# Pairing a Minibinder with an Acyl-CoA Thioesterase

The target was an acyl-CoA thioesterase from Pseudomonadota, a type of enzyme that hydrolyzes thioesters of coenzyme A. The binder was a 74-residue miniprotein.

Target sequence: MKFDWPVQVYWEDTDAGGVVYHSQYLNFMERARTEFLRSLGLMQTALRDDLGVLFVVRNIQIRFKKPANFDDALNVNTQLLKVGRSLLEFEQNIYRGDEHLIAAKVDVVCIGADSFKPVSIPSQMMSLLTL

Starting binder: SLRARVEERVREGGGLFEVEMSPGDWSGQELELSVRRLDDASDDSITPESIRAFHELLQFVLREFHEEWLEARR

This is the structural model for those sequences.
């Protein structure tokens, strides 16, 4: 299951020379994961409020291949590689046209919103994530 | 050094995280970074504080790297 999310680079994303901060790619990828879930009908506020769960990053591996610059039009590609009992494994890649800028793997763990302990992904989510 | 600063920040995190960086030559080489929560026998390792700390560690490492990367491009 894969998903593409467009990102326009603004000055606020860049250093004084117009180069995107390495840390800013984390924000682009987080937005893309949020929108991936939204596209499946999974609103994170509803997950918290109705299902009592949150997702937090447990592991991130990221390779910075080429920099992005001010005014670049980027595409954040998100693929859900694995749906475990409590874990979602994402592959995320950022492109400028055909140019591959960032390669990443991001693992998020499902936790209870009140307990903060790992819990099973709710069955309501599982049916949507495995379609 | 970047490595030394990162190692100190990891120690300040109480052993909850592991950071791996490719320390290779900055001259045109790709940077690879891995940050992960370490498993232990305790289910209590995930707390609001540790979630914040993970985020702060990522931000610290990547901001320090960005500065080093800029300097190396001269």
């Amino acid at each position: 299951m894969k998903f593409d999310w467009p990102v326009q680079v603004y000055w606020e994303d860049t250093d004084a020379g117009g180069v995107v901060y390495h840390s800013q790619y984390l924000n682009f990828m987080e937005r893309a994961r949020t929108e991936f879930l939204r596209s499946l009908g999974l609103m994170q506020t509803a997950l918290r409020d109705d299902l009592g769960v949150l997702f937090v990053v447990r592991n991130i591996q990221i390779r910075f291949k080429k920099p992005a610059n001010f005014d670049d039009a980027l595409n954040v590609n998100t693929q859900l590689l694995k749906v475990g009992r409590s874990l979602l494994e994402f592959e995320q890649n950022i492109y400028r046209g055909d140019e591959h800028l960032i390669a990443a793997k991001v693992d998020v763990v499902c936790i209870g919103a009140d307990s903060f302990k790992p819990v099973s992904i709710p069955s309501q989510m599982m049916s949507l994530l495995t379609l | 050094s970047l490595r030394a600063r990162v190692e100190e920040r990891v120690r300040e995190g109480g052993g909850l995280f592991e950071v791996e960086m490719s320390p290779g030559d900055w001259s045109g080489q790709e940077l690879e970074l891995s940050v992960r929560r370490l498993d232990d026998a305790s289910d209590d390792s995930i707390t609001p504080e540790s979630i914040r700390a993970f985020h702060e560690l990522l931000q610290f490492v990547l901001r320090e790297f960005h500065e080093e990367w800029l300097e190396a491009r001269r």

The site comprised a target strand running from Val56 to Phe64, a neighboring helix bearing His22 and Leu26, and a patch around Ile111 and Phe116. The binder laid its second strand alongside the target's strand and rested its second helix on the adjoining surface. All structures and outcomes here were computed rather than measured, and may not reflect real binding.

Each candidate was built on the current lead, initially the starting binder, and compared with it. Substitutions always refer to the binder.

## E30K/L31R/L62Q/R63H

On the binder's strand, Glu30 formed a salt bridge with target Lys65, and Leu31 lay against target Phe64. On its helix, Leu62 met target His22, Ser23, Leu26 and Phe64, and Arg63 met target Tyr21. When modeled, E30K/L31R/L62Q/R63H appeared to impair binding.

The salt bridge and the Tyr21 contact disappeared, and binder Gln62 no longer reached Phe64. New hydrogen bonds to His22 apparently did not make up for like charges near Lys65 and polar groups on a hydrophobic surface.

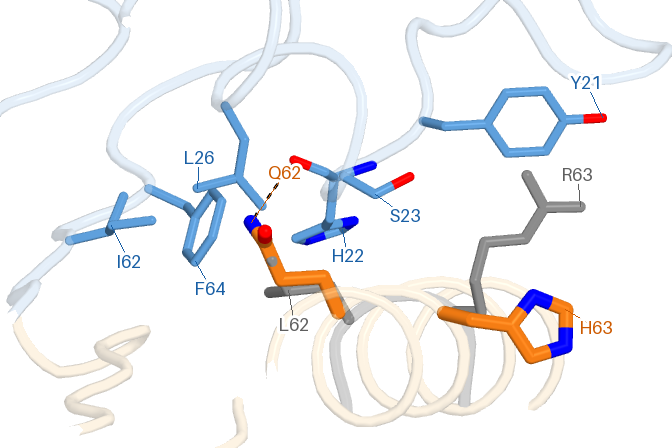
L62Q and R63H near target Tyr21, His22, Leu26 and Phe64, with old side chains in gray, new ones in orange and target residues in blue. Only one of the repeated predictions is pictured each time, with dashes for its possible hydrogen bonds; a bond that most other predictions lack is treated as absent in the text.

## E30P/L33T/W69F

Besides Glu30, this candidate changed binder Leu33, backbone-bonded to target Ile62, and Trp69, which covered target Val19, His22 and Pro67. With E30P/L33T/W69F, predicted binding was comparable, and the lead stood.

Binder Thr33 kept the strand pairing, and Phe69 kept the tryptophan's partners. Pro30 touched target Arg63 and Lys65 without a salt bridge, suggesting that this charge pair was dispensable.

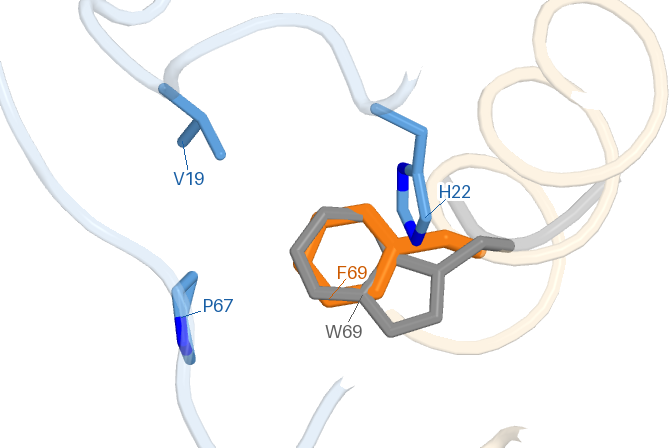
W69F beside target Val19, His22 and Pro67.

## P48V/F54L/Q59P/L62F

Along the binder's helix, Pro48 touched target Phe116, Phe54 lay on target Val57 and Arg58, Gln59 grazed target Ser23 and Leu26, and Leu62 sat between the target's helix and strand. P48V/F54L/Q59P/L62F was predicted to be a far poorer binder than the current lead.

Binder Leu54 lost Arg58 and Leu58 lost target Ile60, although Phe62 added target Ile62. A mid-helix proline, which cannot donate a backbone hydrogen bond, may have distorted this face, but no substitution was tested alone.

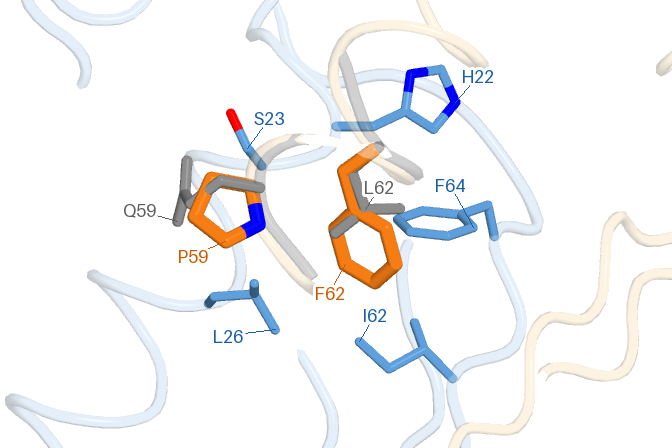
L62F and Q59P near target His22, Ser23, Leu26, Ile62 and Phe64.

## L33W/R36Y/L58F

Binder Leu33 paired with target Ile62, Arg36 leaned on target Asn59, and Leu58 contacted target Leu26 and Ile60. The computed outcome of L33W/R36Y/L58F was a large loss in binding.

Each new residue kept its predecessor's partners, while binder Phe54 slipped off target Arg58. The added aromatic bulk may have crowded the interface, though the contacts hardly explained so large an effect.

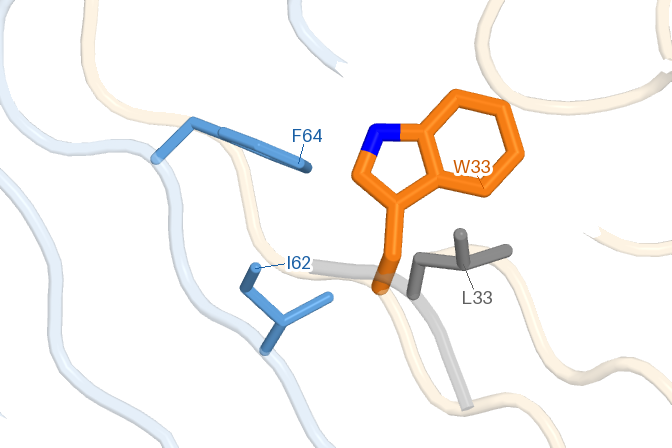
L33W beside target Ile62 and Phe64.

## L33Q/R36P/E64Q

Binder Leu33 and Arg36 lay in the pairing strand, opposite target Ile62 and Asn59, whereas helical Glu64 had no lasting partner. In the model, L33Q/R36P/E64Q appeared to impair binding severely.

The binder could no longer be placed reliably. Proline was a plausible cause, since it fits poorly within a strand, and glutamine at 33 may also have weakened the binder's hydrophobic packing.

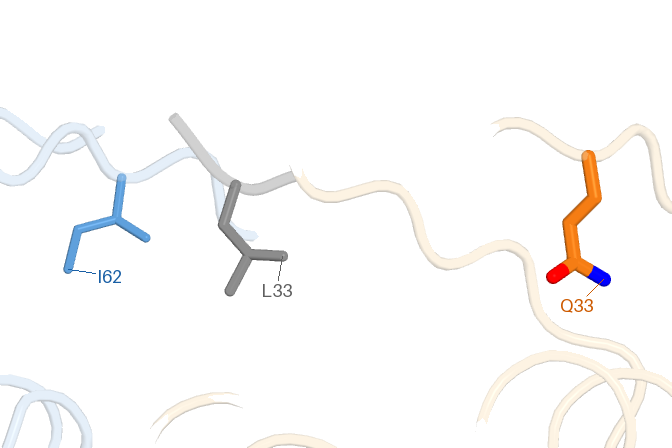
L33Q near target Ile62, with the variant superimposed on the earlier design's pose.

## I46F/Q59A/H66L

The binder's loop residue Ile46 touched target Ile111 and Pro118, and Gln59 skirted the target's helix. Binder His66 hydrogen-bonded to target Asp15 and His22. With I46F/Q59A/H66L, binding was expected to be poorer.

Binder Phe46 additionally reached target Val56 and Val109, but Leu66 could not make the histidine's hydrogen bonds, and binder Phe65 left His22. Losing that polar anchor probably outweighed the extra hydrophobic contact.

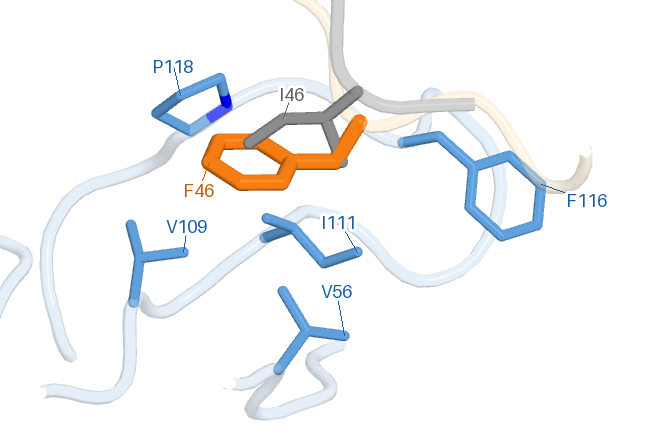
I46F among target Val56, Val109, Ile111, Phe116 and Pro118.

## R37K/F54A/F65Y

Binder Arg37 was backbone-bonded to target Arg58, Phe54 covered target Val57 and Arg58, and Phe65 touched target His22. R37K/F54A/F65Y was predicted to bind less well than the current lead.

Binder Lys37 and Tyr65 preserved the old contacts, but Ala54 made none that persisted, and binder Asp39 lost its salt bridge to Arg58. The missing ring was the likeliest explanation.

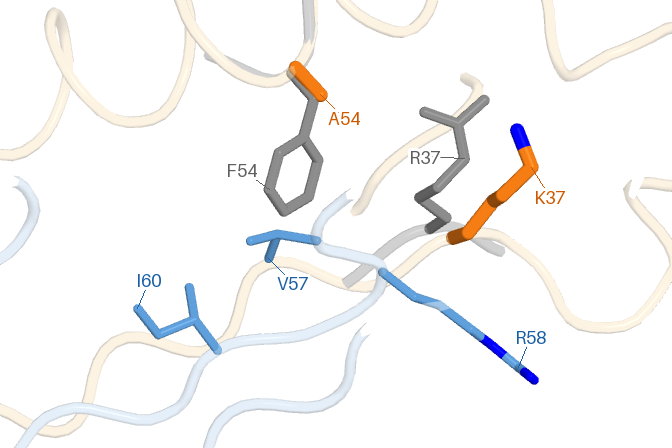
R37K and F54A near target Val57, Arg58 and Ile60.

## L33Y/S34D/P48F

Binder Leu33 paired with target Ile62, Ser34 brushed target Ile60 and Gln61, and Pro48 met target Phe116. The modeled outcome of L33Y/S34D/P48F was a loss in binding.

Binder Asp34 engaged Gln61 and Phe48 kept Phe116, but binder Leu31 lost its side-chain contact with target Phe64. A large ring at 33, or an aspartate poorly suited to a strand, may have disturbed the fit.

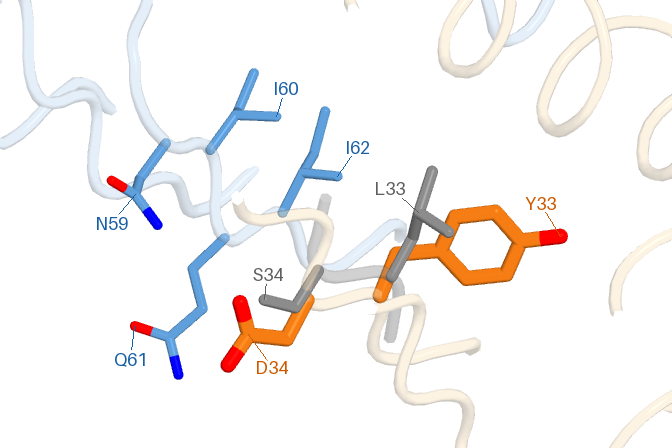
L33Y and S34D opposite target Asn59, Ile60, Gln61 and Ile62.

## E32D/D44E/F54V

Binder Glu32 only skimmed target Ile62 and Arg63, Asp44 formed a salt bridge with target Lys117, and Phe54 lay over the target's strand. When modeled, E32D/D44E/F54V appeared to weaken binding.

Binder Asp32 gained a salt bridge to Arg63, while Glu44 lost the one to Lys117. Val54 scarcely reached target Val57, so shrinking this position again accompanied a decline.

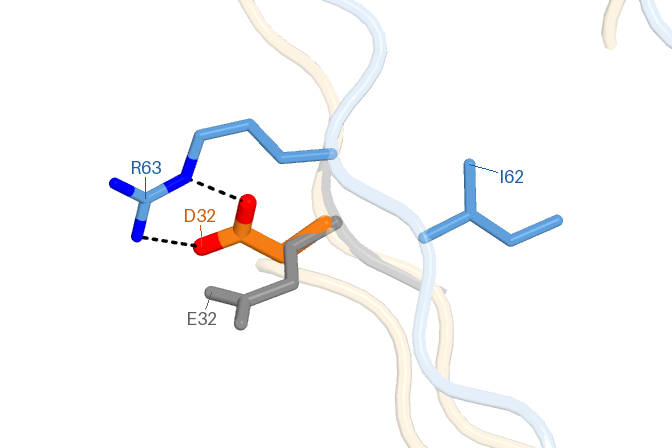
E32D beside target Ile62 and Arg63.

## E32D/S34T/R37Y

On the binder's strand, Glu32 and Ser34 made marginal contact around target Arg63 and Gln61, and Arg37 lay against target Arg58. With E32D/S34T/R37Y, predicted binding was better, and this candidate became the current lead.

Binder Asp32 again bridged to Arg63, Thr34 settled against Gln61, and Tyr37 kept the pairing with Arg58, although binder Asp39 lost its salt bridge there. Threonine favors strands, and tyrosine removed a positive charge beside an arginine. Any of these changes could have helped.

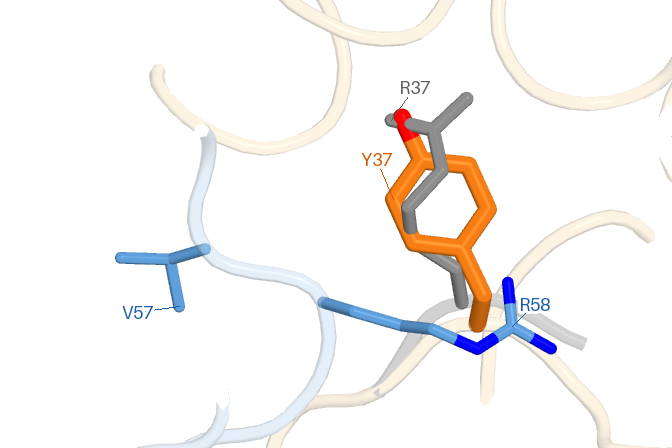
R37Y beside target Val57 and Arg58.

## S27A/D39E/H55R

Binder Ser27, in a loop, and His55, on the helix, had no stable partners, while Asp39 now only grazed target Arg58. S27A/D39E/H55R was predicted to be on par with the current lead and was not retained.

Binder Arg55 formed a salt bridge with the target's Glu30, and the other substitutions added no contacts of their own. The new charge pair brought no evident gain in this combination.

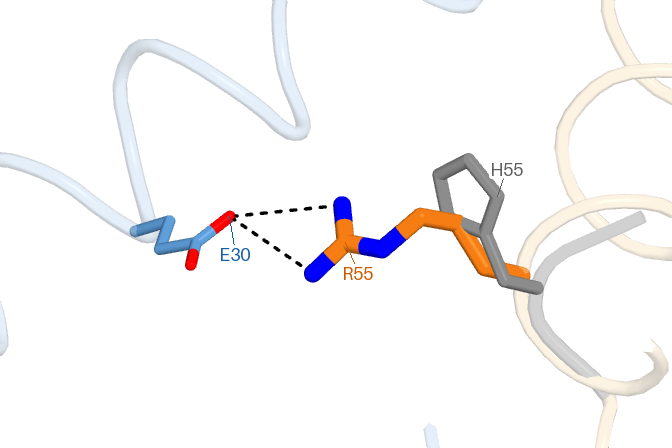
H55R beside target Glu30.

## D32W/I46V/W69A

Binder Asp32 bridged to target Arg63, Ile46 loosely bordered the Ile111 patch, and Trp69 covered target Val19, His22 and Pro67. The computed outcome of D32W/I46V/W69A was essentially no change in binding, so the lead stayed.

Binder Trp32 still lay against Arg63, and Val46 touched target Pro118. Binder Glu30 bridged to both Arg63 and Lys65, perhaps compensating for the lost aspartate. Ala69 retained almost no contact, suggesting that the tryptophan was not essential.

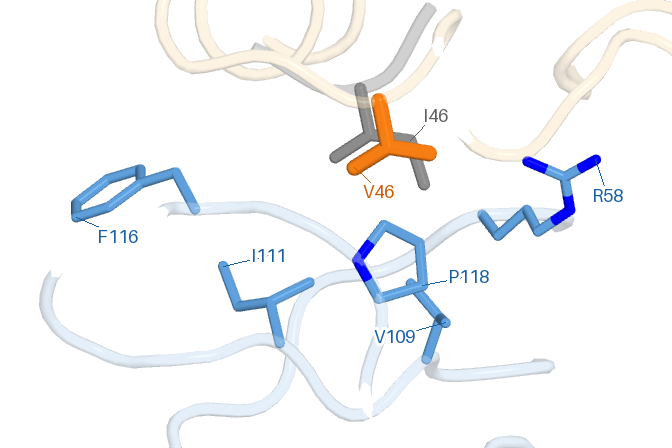
I46V near target Arg58, Val109, Ile111, Phe116 and Pro118.

## E30K/L31Q/L33Q/I46T

Binder Glu30, Leu31 and Leu33 faced target Lys65, Phe64 and Ile62, respectively, and Ile46 bordered the Ile111 patch. In the model, E30K/L31Q/L33Q/I46T appeared to impair binding.

The backbone pairing survived, and binder Thr46 hydrogen-bonded to target Lys117. However, Gln31 lost the side-chain contact with Phe64, which Gln33 took up, and Lys30 hardly met Lys65. The strand had probably become too polar and too positive for this surface.

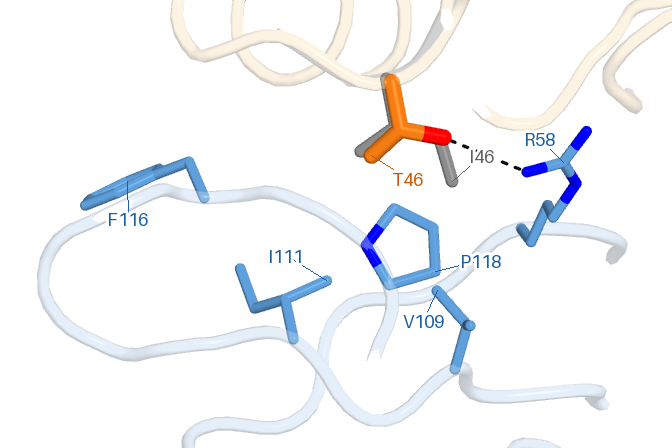
I46T near target Arg58, Val109, Ile111, Phe116 and Pro118.

## L31F/T34A/Y37E

Binder Leu31, Thr34 and Tyr37 rested on target Phe64, Gln61 and Arg58, respectively. With L31F/T34A/Y37E, binding was expected to be poorer.

Binder Phe31 and Ala34 kept their partners. Glu37 formed a salt bridge with Arg58 and a hydrogen bond with target Asn59, but lost the backbone pairing with Arg58. Charge attraction may have been a poor exchange for strand register.

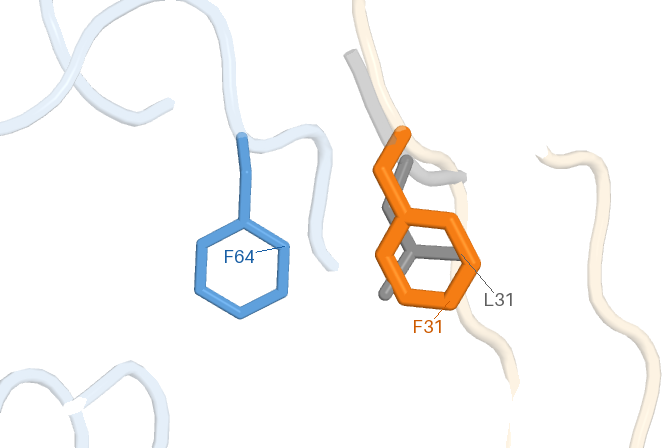
L31F beside target Phe64.

## T34Y/V35K/T47Y

Binder Thr34 touched target Gln61, Val35 was backbone-bonded to target Ile60, and the loop residue Thr47 brushed target Phe116. T34Y/V35K/T47Y was predicted to be a much poorer binder than the current lead.

No dependable binding arrangement emerged. Replacing a strand-favoring valine with a charged lysine in the middle of the pairing may have been responsible, though the tyrosines could not be excluded.

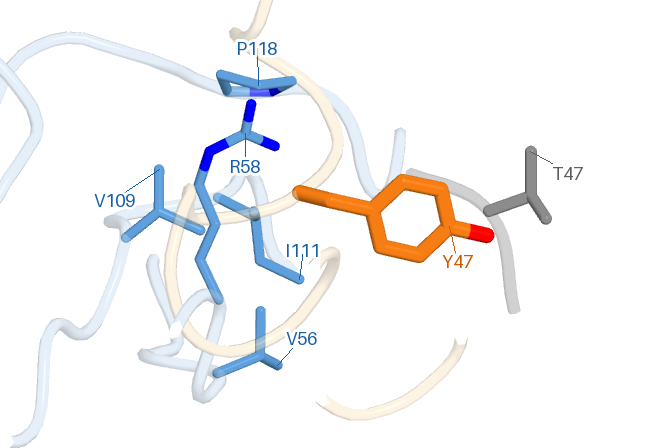
T47Y near target Val56, Arg58, Val109, Ile111 and Pro118, with the variant overlaid on the earlier design's pose.

## P23I/Q29G/H55R/Q59V

Binder Pro23, in the first strand, and His55 lacked stable partners. The loop residue Gln29 skimmed target Phe64 and Lys65, and Gln59 skimmed target Ser23 and Leu26. The modeled outcome of P23I/Q29G/H55R/Q59V was an improvement in binding, making it the current lead.

Binder Gly29 hydrogen-bonded through its backbone to target His22, Arg55 engaged target Asn27 and Glu30, and Phe54 extended to target Ile60. Ile23 made no contact, and Val59 remained peripheral. Because H55R had earlier appeared in a neutral candidate, the gain may have depended on its companions, with glycine easing the turn or isoleucine steadying the sheet.

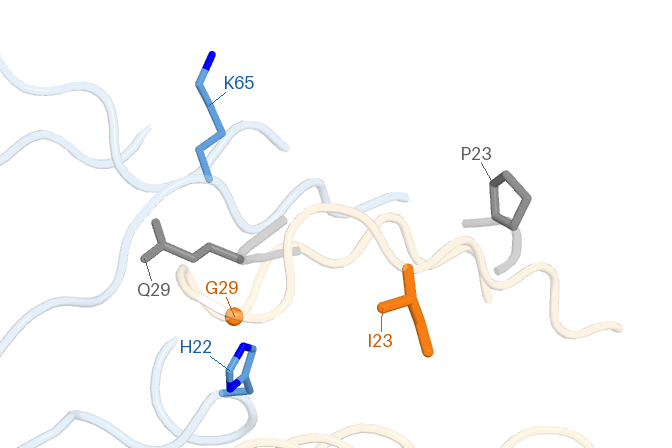
Q29G and P23I, shown with target His22 and Lys65.

## D44S/S45A/I46L

In the binder's loop, Asp44 bridged to target Lys117, Ser45 had no partner, and Ile46 touched target Val56 and Ile111. When modeled, D44S/S45A/I46L appeared to leave binding unaffected, and it was not carried forward.

The salt bridge vanished, and binder Leu46 shifted to target Pro118. The loop seemed able to rearrange its contacts at little cost.

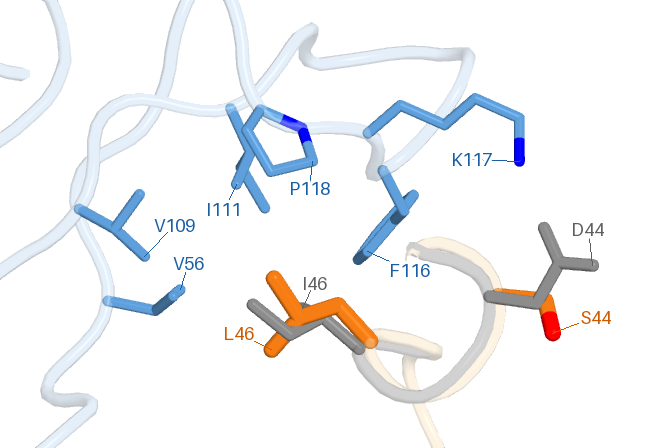
I46L and D44S near target Val56, Ile111, Phe116, Lys117 and Pro118.

## G28A/E30Q/W69S

Binder Gly28 hovered near target Lys65 through Pro67, Glu30 leaned on target Lys65, and Trp69 covered target Val19, His22 and Pro67. With G28A/E30Q/W69S, predicted binding was better, and the substitutions were kept.

Binder Gln30 hydrogen-bonded to the backbone of Lys65, while Ala28 stayed marginal. Ser69 made no lasting contact, but binder Arg73 now bridged to target Asp15 and touched Val19. Removing the tryptophan may have made room, although W69A had appeared without a gain, so the companion substitutions may have mattered.

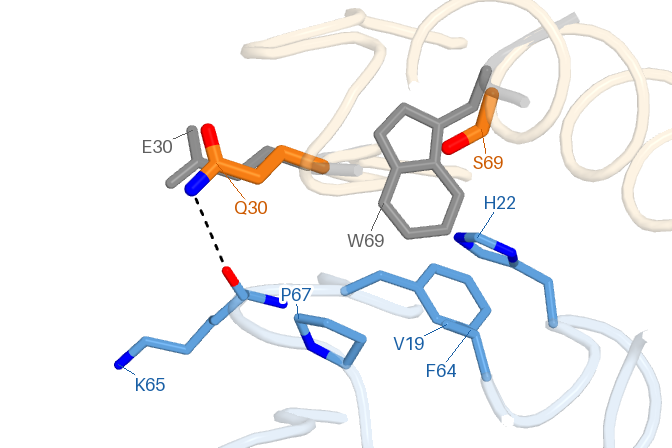
E30Q and W69S near target Val19, His22, Phe64, Lys65 and Pro67.

## What the target asks of a binder

The best design combined E32D/S34T/R37Y, P23I/Q29G/H55R/Q59V and G28A/E30Q/W69S. It had a confidently modeled interface and was predicted to bind far better than the starting binder.

Final binder: SLRARVEERVREGGGLFEVEMSIGDWSAGQLDLTVRYLDDASDDSITPESIRAFRELLVFVLREFHEESLEARR

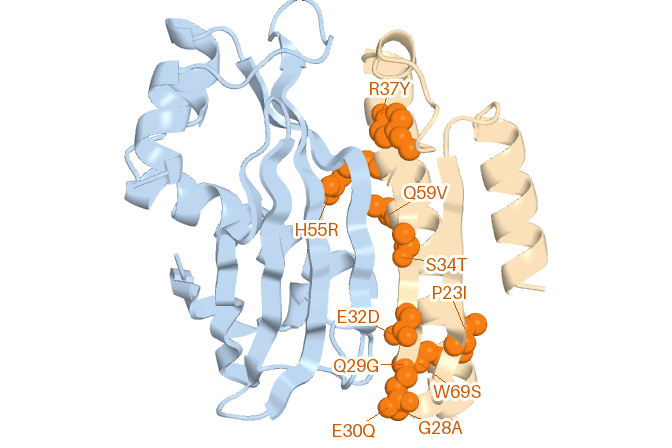
The final complex, with the target in pale blue, the binder in pale orange and side chains that differ from the start as orange spheres.

The predictions favored an unbroken strand pairing, with binder positions 31, 33, 35 and 37 bonded to target Phe64, Ile62, Ile60 and Arg58. Leucine suited 31, leucine or threonine 33, and valine 35. Asp32, Thr34 and Tyr37 together complemented target Arg63, Gln61 and Arg58.

On the binder's helix, they favored an aromatic ring at 54 over target Val57, Arg58 and Ile60, and leucines at 58 and 62 around target Leu26. Polar partners bordered this core: binder His66 for target Asp15 and His22, Arg55 for target Asn27 and Glu30, and Arg73 for target Asp15. Binder Pro48 and Ile51 covered target Phe116, while position 69 and the loop from 44 to 46 allowed more variety.

The predictions disfavored candidates with proline inside the pairing strand or mid-helix, lysine at 30 or 35, large rings or glutamine at 33, a smaller residue at 54, or leucine at 66. Since substitutions always came in groups, these preferences remained inferences. Added contacts seemed useful only when the strand pairing and hydrophobic core stayed intact.